# Substitutions in a minibinder against a Pseudomonas Ig-like domain

Target, a bacterial Ig-like domain-containing protein from an unclassified Pseudomonas (possibly one domain of it): MSTPIVDKPEIILPTEGAEESLRPTFIGTAIIGGKVTVALHDGTVLGSVDVMSSGQWQVPSLSSWEKGKYKVKARQNVGGVDSEWTELRTFTVVG

Starting design, an 82-residue minibinder: QELRISASEIVFFLLQHAFFRRYMSPRARRMYRKVKKAYPELAALVDALGGEDSDDPADLKRFKQNKEQSAYLVEKFEKALQ

The two are predicted to dock like this:
Amino acid sequence: MSTPIVDKPEIILPTEGAEESLRPTFIGTAIIGGKVTVALHDGTVLGSVDVMSSGQWQVPSLSSWEKGKYKVKARQNVGGVDSEWTELRTFTVVG
Amino acid sequence: QELRISASEIVFFLLQHAFFRRYMSPRARRMYRKVKKAYPELAALVDALGGEDSDDPADLKRFKQNKEQSAYLVEKFEKALQ
């Protein structure tokens, strides 16, 4: 059997190099029916959400982050199959 | 103190309330209109992302999960935009 391939999701926000407030929100698009996971570069999971019927997804922050530079990545699961991770998205949390 | 508003917060707020318009409080509705006027390019991005009113139960579950962050942003935007 061949291994099914699922396309990576798209991270729309934050944009590359953006300055974010203390509660960054991750927003993007993905396959309807999929589940998107957003993680820090080291694999720490920030959240997992189902893709909405519009094809969009959002992972809000419920508490304030420490100021600093961060790198995040996302992947999706569709029908039990994980996509590859996106390339890292860099942003900075400022006060 | 100055409150920073980021593009991601604006887009999240607009998406949340556009997609679930019928559940918007009067307070949230007033702020939604004000934010759309203040950030027309981000409002256009929200339109492109396809935020439309939804009756899908799975989407409504997401609305409920996002409710606390949405309330926080109403308060934040009221302070930041007057």

The target site comprised strands bearing L13, T25, I27, Q56, Q58 and P60, flanked by loops at E19–P24 and M52–S54. The binder met it mainly through helices 1 and 4 and its N-terminal loop. All structures and binding effects described here were computed, not measured.

Each step was made from, and compared with, the best design so far. Substitutions were always in the binder, and target residues are identified as such.

## Helix 4 and the start of helix 1

In step 1, R62L and Q69Y raised predicted affinity, and both were carried forward. Q69 had touched only target P60. Y69 kept that contact, lay against target R23, and hydrogen-bonded to the target's R23 backbone and T25. Binder E68 also gained a salt bridge to target R23. L62 gave up the arginine's hydrogen bond to the target D50 backbone and only grazed the surface, so the tyrosine seemed the likelier source of the gain.

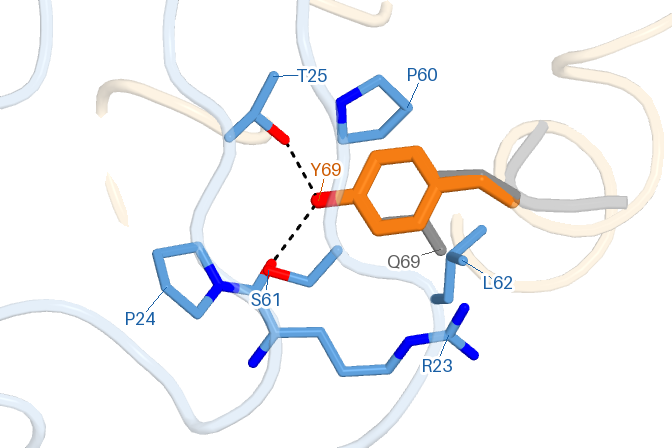
Q69Y beside target R23, T25 and P60, with the old side chain in gray, the new one in orange and target residues in blue. Throughout, dashed lines are the polar contacts of just the one model drawn; the description keeps to bonds found in a majority of the models.

Step 2 combined E2D, E9Q, L45R and D53P and ranked better, becoming the best design so far. Q9, in helix 1, retained the glutamate's hydrogen bond to target S21 and added one to the target R23 backbone, plausibly because an amide can donate as well as accept. None of the other new residues held a steady contact, and the benefit could not be assigned to one substitution.

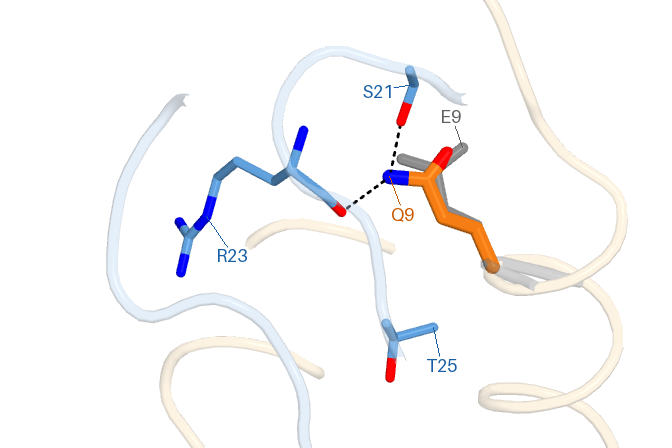
E9Q near target S21, R23 and T25.

With A7L, F12I, Y69H and K76R in step 3, predicted affinity fell sharply, and the complex could not be modelled reliably. A7 and K76 had been marginal to the interface, whereas F12 had covered target T25, Q58 and P60, and Y69 had spanned target R23 to P60. Shrinking both aromatic side chains may have removed too much buried surface.

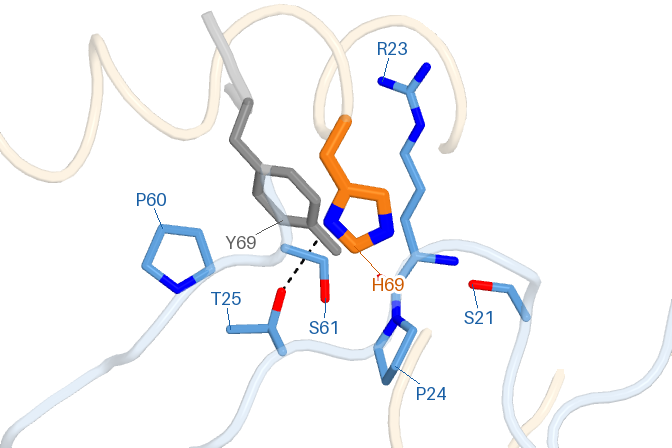
Y69H beside target R23, T25 and P60.

## Helix 1 and its neighboring contacts

Q16R and F19Y, in step 4, were predicted to be harmless but brought no gain and were not kept. R16 lost the glutamine's hydrogen bond to target Q58. Y19 preserved the ring's contacts with target M52, S54 and Q56 and added a hydrogen bond to the last of these. The loss and gain may have offset each other.

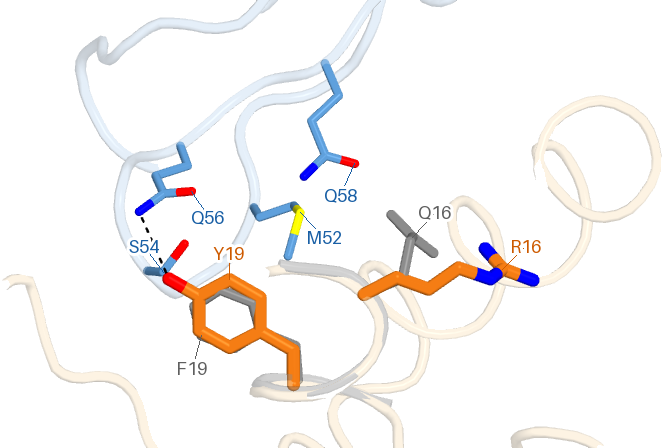
F19Y and Q16R with target M52, S54, Q56 and Q58.

Step 5 introduced R4Y, F12H, D56Q and Y72E and ranked far worse. Y4 kept the arginine's neighbors and reached target E20, H12 added a hydrogen bond to target Q58, and E72 formed a salt bridge with target R23. However, binder E68 and Q9 lost their bonds to that arginine, and Q56 in the binder made no lasting contact. The new polar interactions may have been poor compensation for these losses and for replacing the phenylalanine and tyrosine rings.

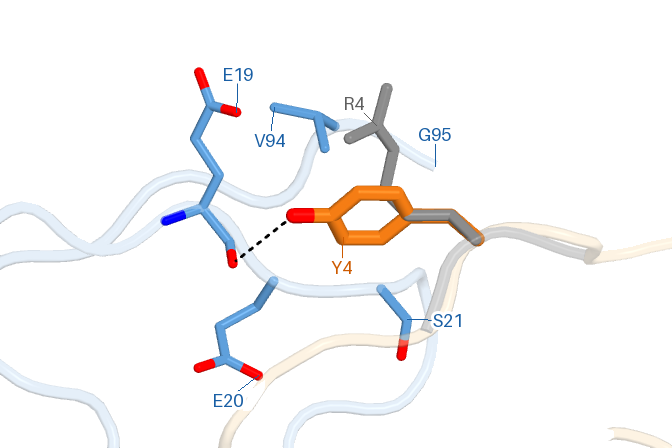
R4Y among target E19, E20, S21, V94 and G95.

The step 6 pair, S8M and F12Y, was predicted to be very harmful. M8 touched more of the target, adding P14 and P24, but could not reproduce the serine's hydrogen bond to target E20. Y12 had the same partners as F12, with no bond for its hydroxyl. Crowding at position 8 or an unsatisfied polar group could have been responsible.

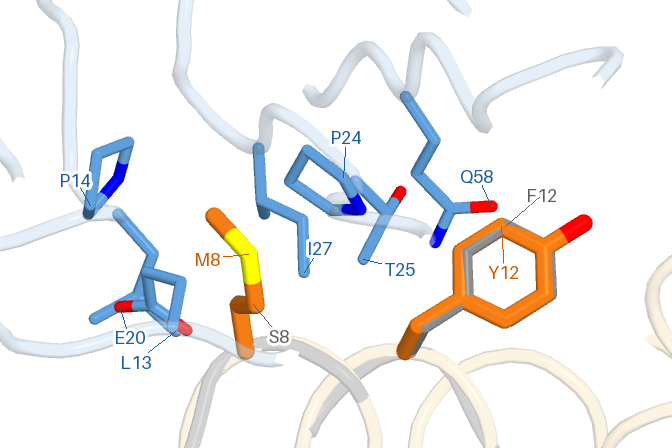
S8M and F12Y with target L13, E20, T25, I27 and Q58.

Predicted affinity also dropped steeply in step 7, with Q16N and D59I. The shorter N16 scarcely reached target Q58. I59, in helix 4, still touched target M52 but lacked the aspartate's hydrogen bonds to target S53 and its backbone, and binder F20 lost hold of the methionine. Since step 4 had tolerated losing the Q16 bond, D59I was the stronger suspect.

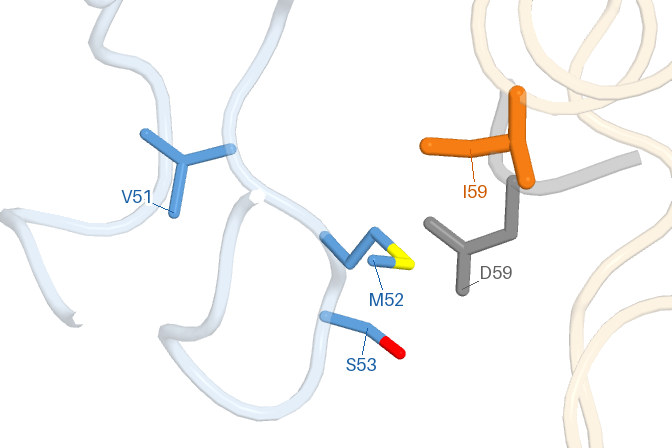
D59I beside target V51, M52 and S53.

## The surface around target R23 and P60

Step 8, Y69W with Y72I, ranked much worse and yielded no dependable binding geometry. Both tyrosines had rested against target R23. Tryptophan is bulkier and lacks the hydroxyl, while isoleucine offers no flat face to an arginine, so either could have spoiled the fit.

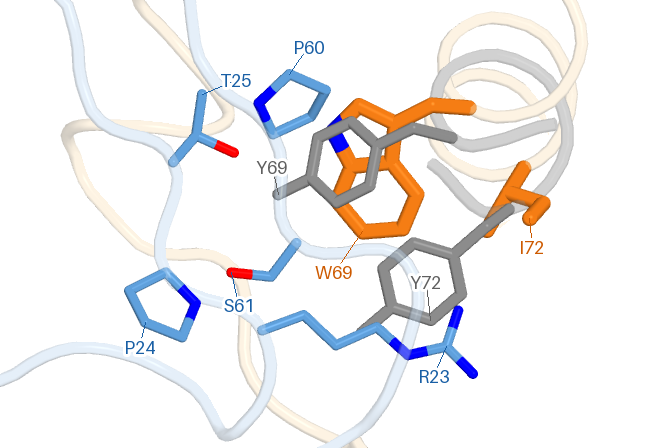
Y69W and Y72I near target R23, T25 and P60.

E68K and Y69A caused a large fall in predicted affinity in step 9. The charge reversal removed the salt bridge to target R23, leaving K68 just brushing target L62. A69 reached only target P60, forfeiting the tyrosine's contacts with target R23 and T25. New contacts from binder L15 and L49 apparently did not make up for this.

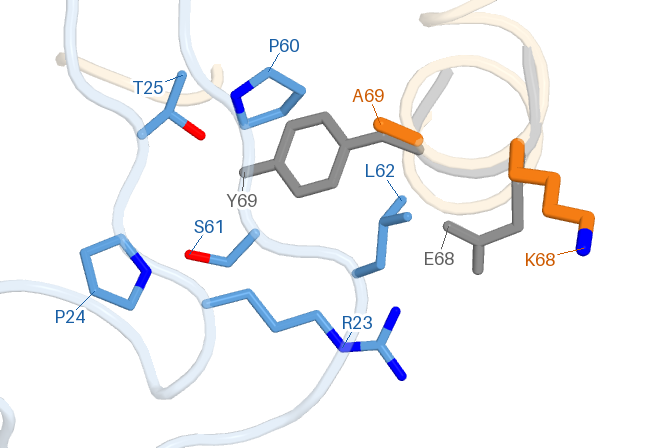
Y69A and E68K near target R23, T25, P60 and L62.

## The target M52 loop and the central strands

In step 10, Q16S and F20W were predicted to be harmful. S16 was too short to keep the hydrogen bond to target Q58, and the larger W20 ring met only target M52, as F20 had. This time the lost bond had no replacement, which may explain the contrast with step 4, although a poorer tryptophan fit was also possible.

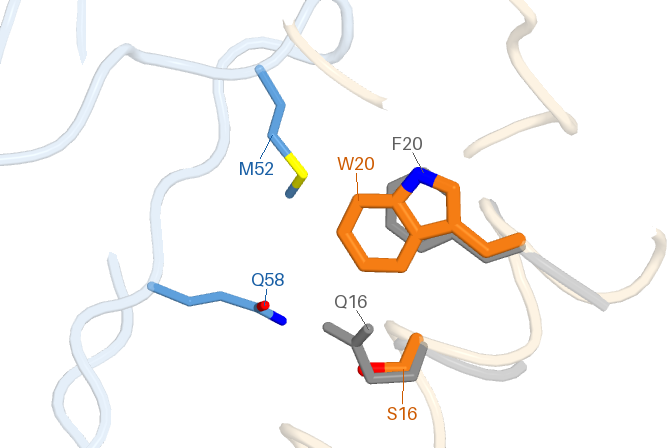
F20W and Q16S with target M52 and Q58.

The step 11 variant, carrying S8A, F20Q, D59E and E68R, ranked far worse, and its placement on the target was uncertain. It removed the hydroxyl that bonded to target E20 and the ring against target M52, lengthened the acid that held target S53, and reversed the charge facing target R23. Any of these could have contributed.

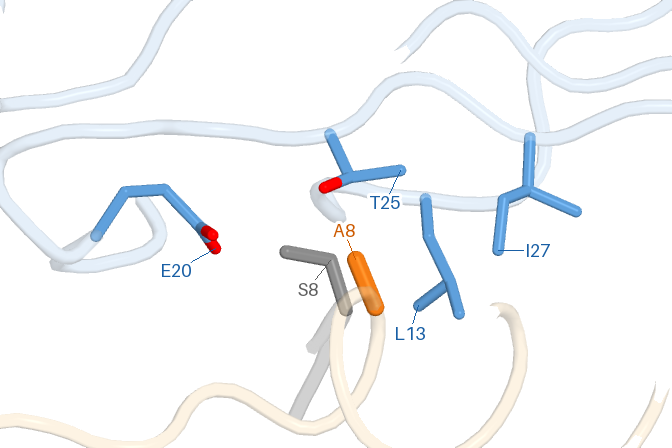
S8A near target L13, E20, T25 and I27.

V11L, F12Y, L62D and Y69F, in step 12, lowered predicted affinity greatly and left no trustworthy model. L11 enlarged a side chain already touching target L13 and I27, and D62 put an acid near target D50. A hydroxyl was also added to the ring at position 12 and removed from that at 69, where it had probably bonded to the target R23 backbone. The effects could not be separated.

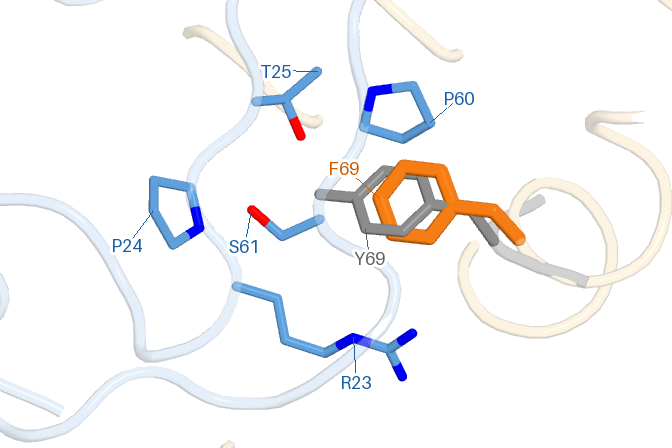
Y69F beside target R23, T25 and P60.

Step 13 paired F12G with N66Y and was predicted to be severely harmful, again without a reliable complex. Glycine stripped away the ring covering target T25, Q58 and P60 and tends to destabilize helices. Tyrosine added bulk where the smaller N66 had already met target P60.

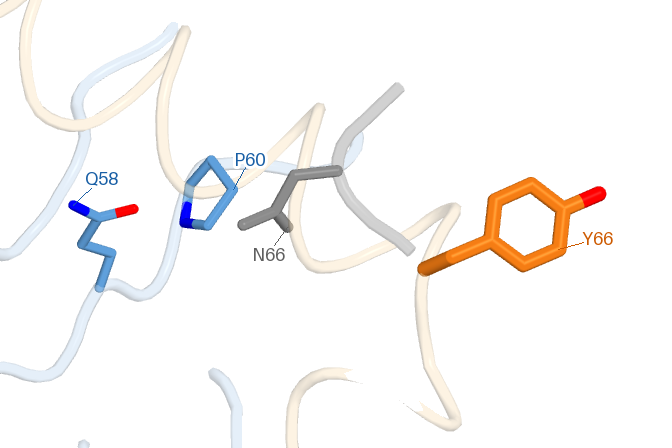
N66Y, laid onto the earlier design's pose, near target Q58 and P60.

For S8E, L15H, D56H and D59Q in step 14, predicted affinity fell a long way, and the binding mode was unresolved. E8 replaced a hydrogen-bond donor to target E20 with a like charge, and H15 made the contact with target I27 more polar. Q59 altered both the length and charge of the group holding target S53, which binder D56 had only skimmed. Repulsion and lost packing were both plausible causes.

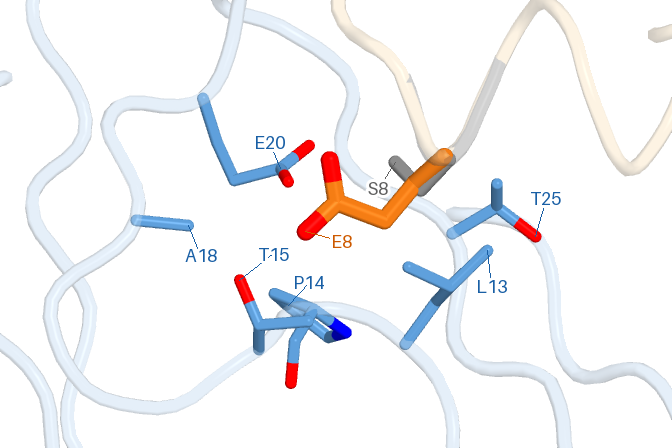
S8E, laid onto the earlier design's pose, near target L13, T15, E20 and T25.

## The edges at target R23 and L13

Step 15, E68R with Y69A, ranked far worse. As in step 9, the new basic residue lost the salt bridge to target R23 and made only glancing contact with target L62, while A69 retained just target P60. The two steps supported the importance of the E68–Y69 pair without showing which member mattered more.

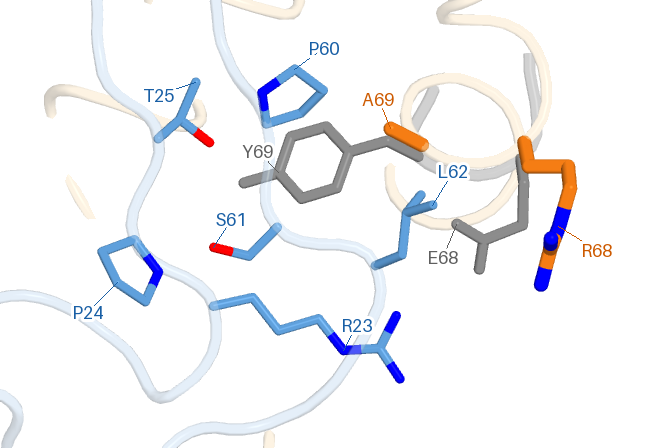
Y69A and E68R near target R23, T25, P60 and L62.

In step 16, A7E and V46A were predicted to be helpful, giving a new best design so far. The longer E7 lay against target L13, which alanine had hardly reached, while position 46, in helix 3, had no stable contact before or after. Binder F12 took over target I27 from V11, and S8 lost target L13. Binder L49 gained contact with target I12 and a backbone hydrogen bond to target Q56. Either substitution may have helped reseat the helices.

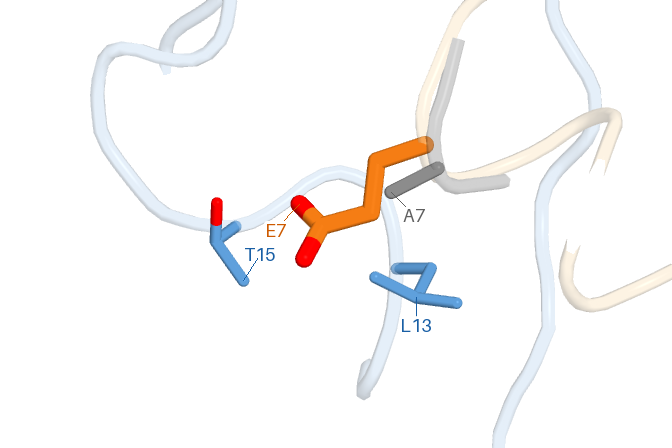
A7E beside target L13 and T15.

Predicted affinity declined in step 17 with E7R and F20D. R7 made little contact with target L13, and D20 abandoned target M52, consistent with a short acid being a poor partner for methionine. The newly gained contacts of binder F12 with target I27 and of binder L49 with target I12 also disappeared.

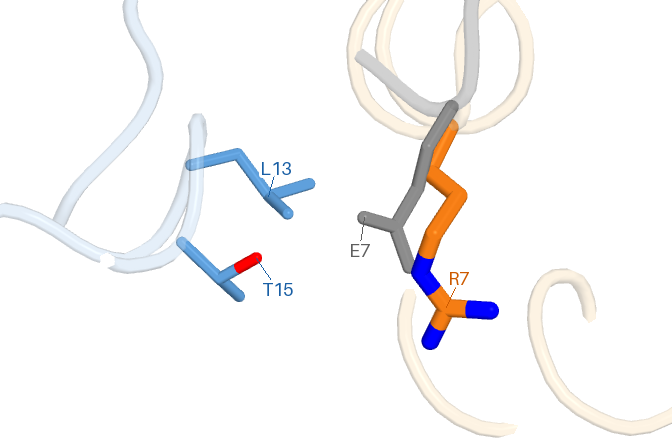
E7R beside target L13 and T15.

## Side chains flanking target T25

Step 18 brought together Q9E, L49A, N66Q and Y69Q and ranked much worse. The reversions at positions 9 and 69 both gave up hydrogen bonds to the target R23 backbone, and Q69 touched only target P60. A49 kept its backbone bond but lost target I12. Q66 added a hydrogen bond to the target Q58 backbone, which seemingly could not offset these losses.

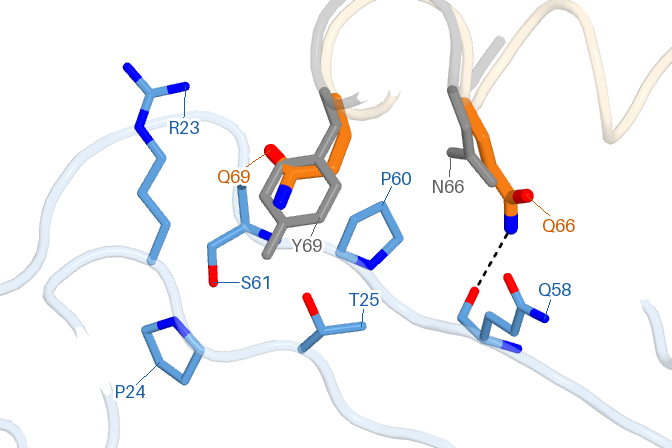
Y69Q and N66Q near target R23, T25, Q58 and P60.

S8Y and D56S, in step 19, were predicted to be strongly harmful, and no credible bound arrangement emerged. The small S8 had sat against target T25 while hydrogen-bonding to target E20, an arrangement that a tyrosine probably could not reproduce. S56 also changed a loop residue that had touched target S53.

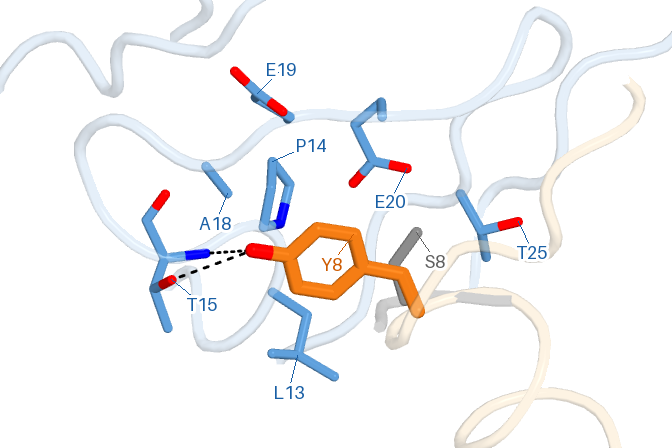
S8Y near target L13, T15, E20 and T25.

## The complete interface

The best design overall came from step 16 and carried E2D, A7E, E9Q, L45R, V46A, D53P, R62L and Q69Y. It ranked far better than the starting design, with a confidently predicted interface.

Final design: QDLRISESQIVFFLLQHAFFRRYMSPRARRMYRKVKKAYPELAARADALGGEPSDDPADLKLFKQNKEYSAYLVEKFEKALQ

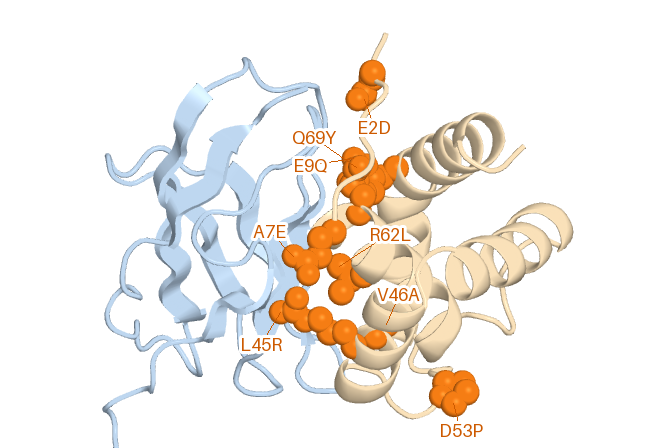
The whole final complex, with the target in pale blue, the binder in pale orange and side chains that differ from the start as orange spheres.

The predictions favored a binder that covered the target's strands with hydrophobic side chains and held the flanking loops with well-placed polar groups. Because substitutions came in groups, each preference remained an inference. On helix 1, the favored pattern was phenylalanine at 12 over target T25, I27, Q58 and P60, supported by V11 and L15, with aromatic rings at 19 and 20 against target M52. Position 8 suited a small hydrogen-bond donor, serine, facing target E20. Glutamate at 7 lay against target L13, and L49 on helix 3 met target I12.

Around target R23, the predictions favored tyrosine at 69 and glutamine at 9 to bond with the backbone, glutamate at 68 to pair with the charge, and tyrosine at 72 alongside. At the opposite edge, aspartate at 59 held target S53.

The changes to avoid, by these predictions, were bulk or negative charge at 8, replacement of F12, D59 or Y69, positive charge at 68, and polar residues at 20. Extra contacts were no guarantee of higher predicted affinity when they came at the expense of these interactions.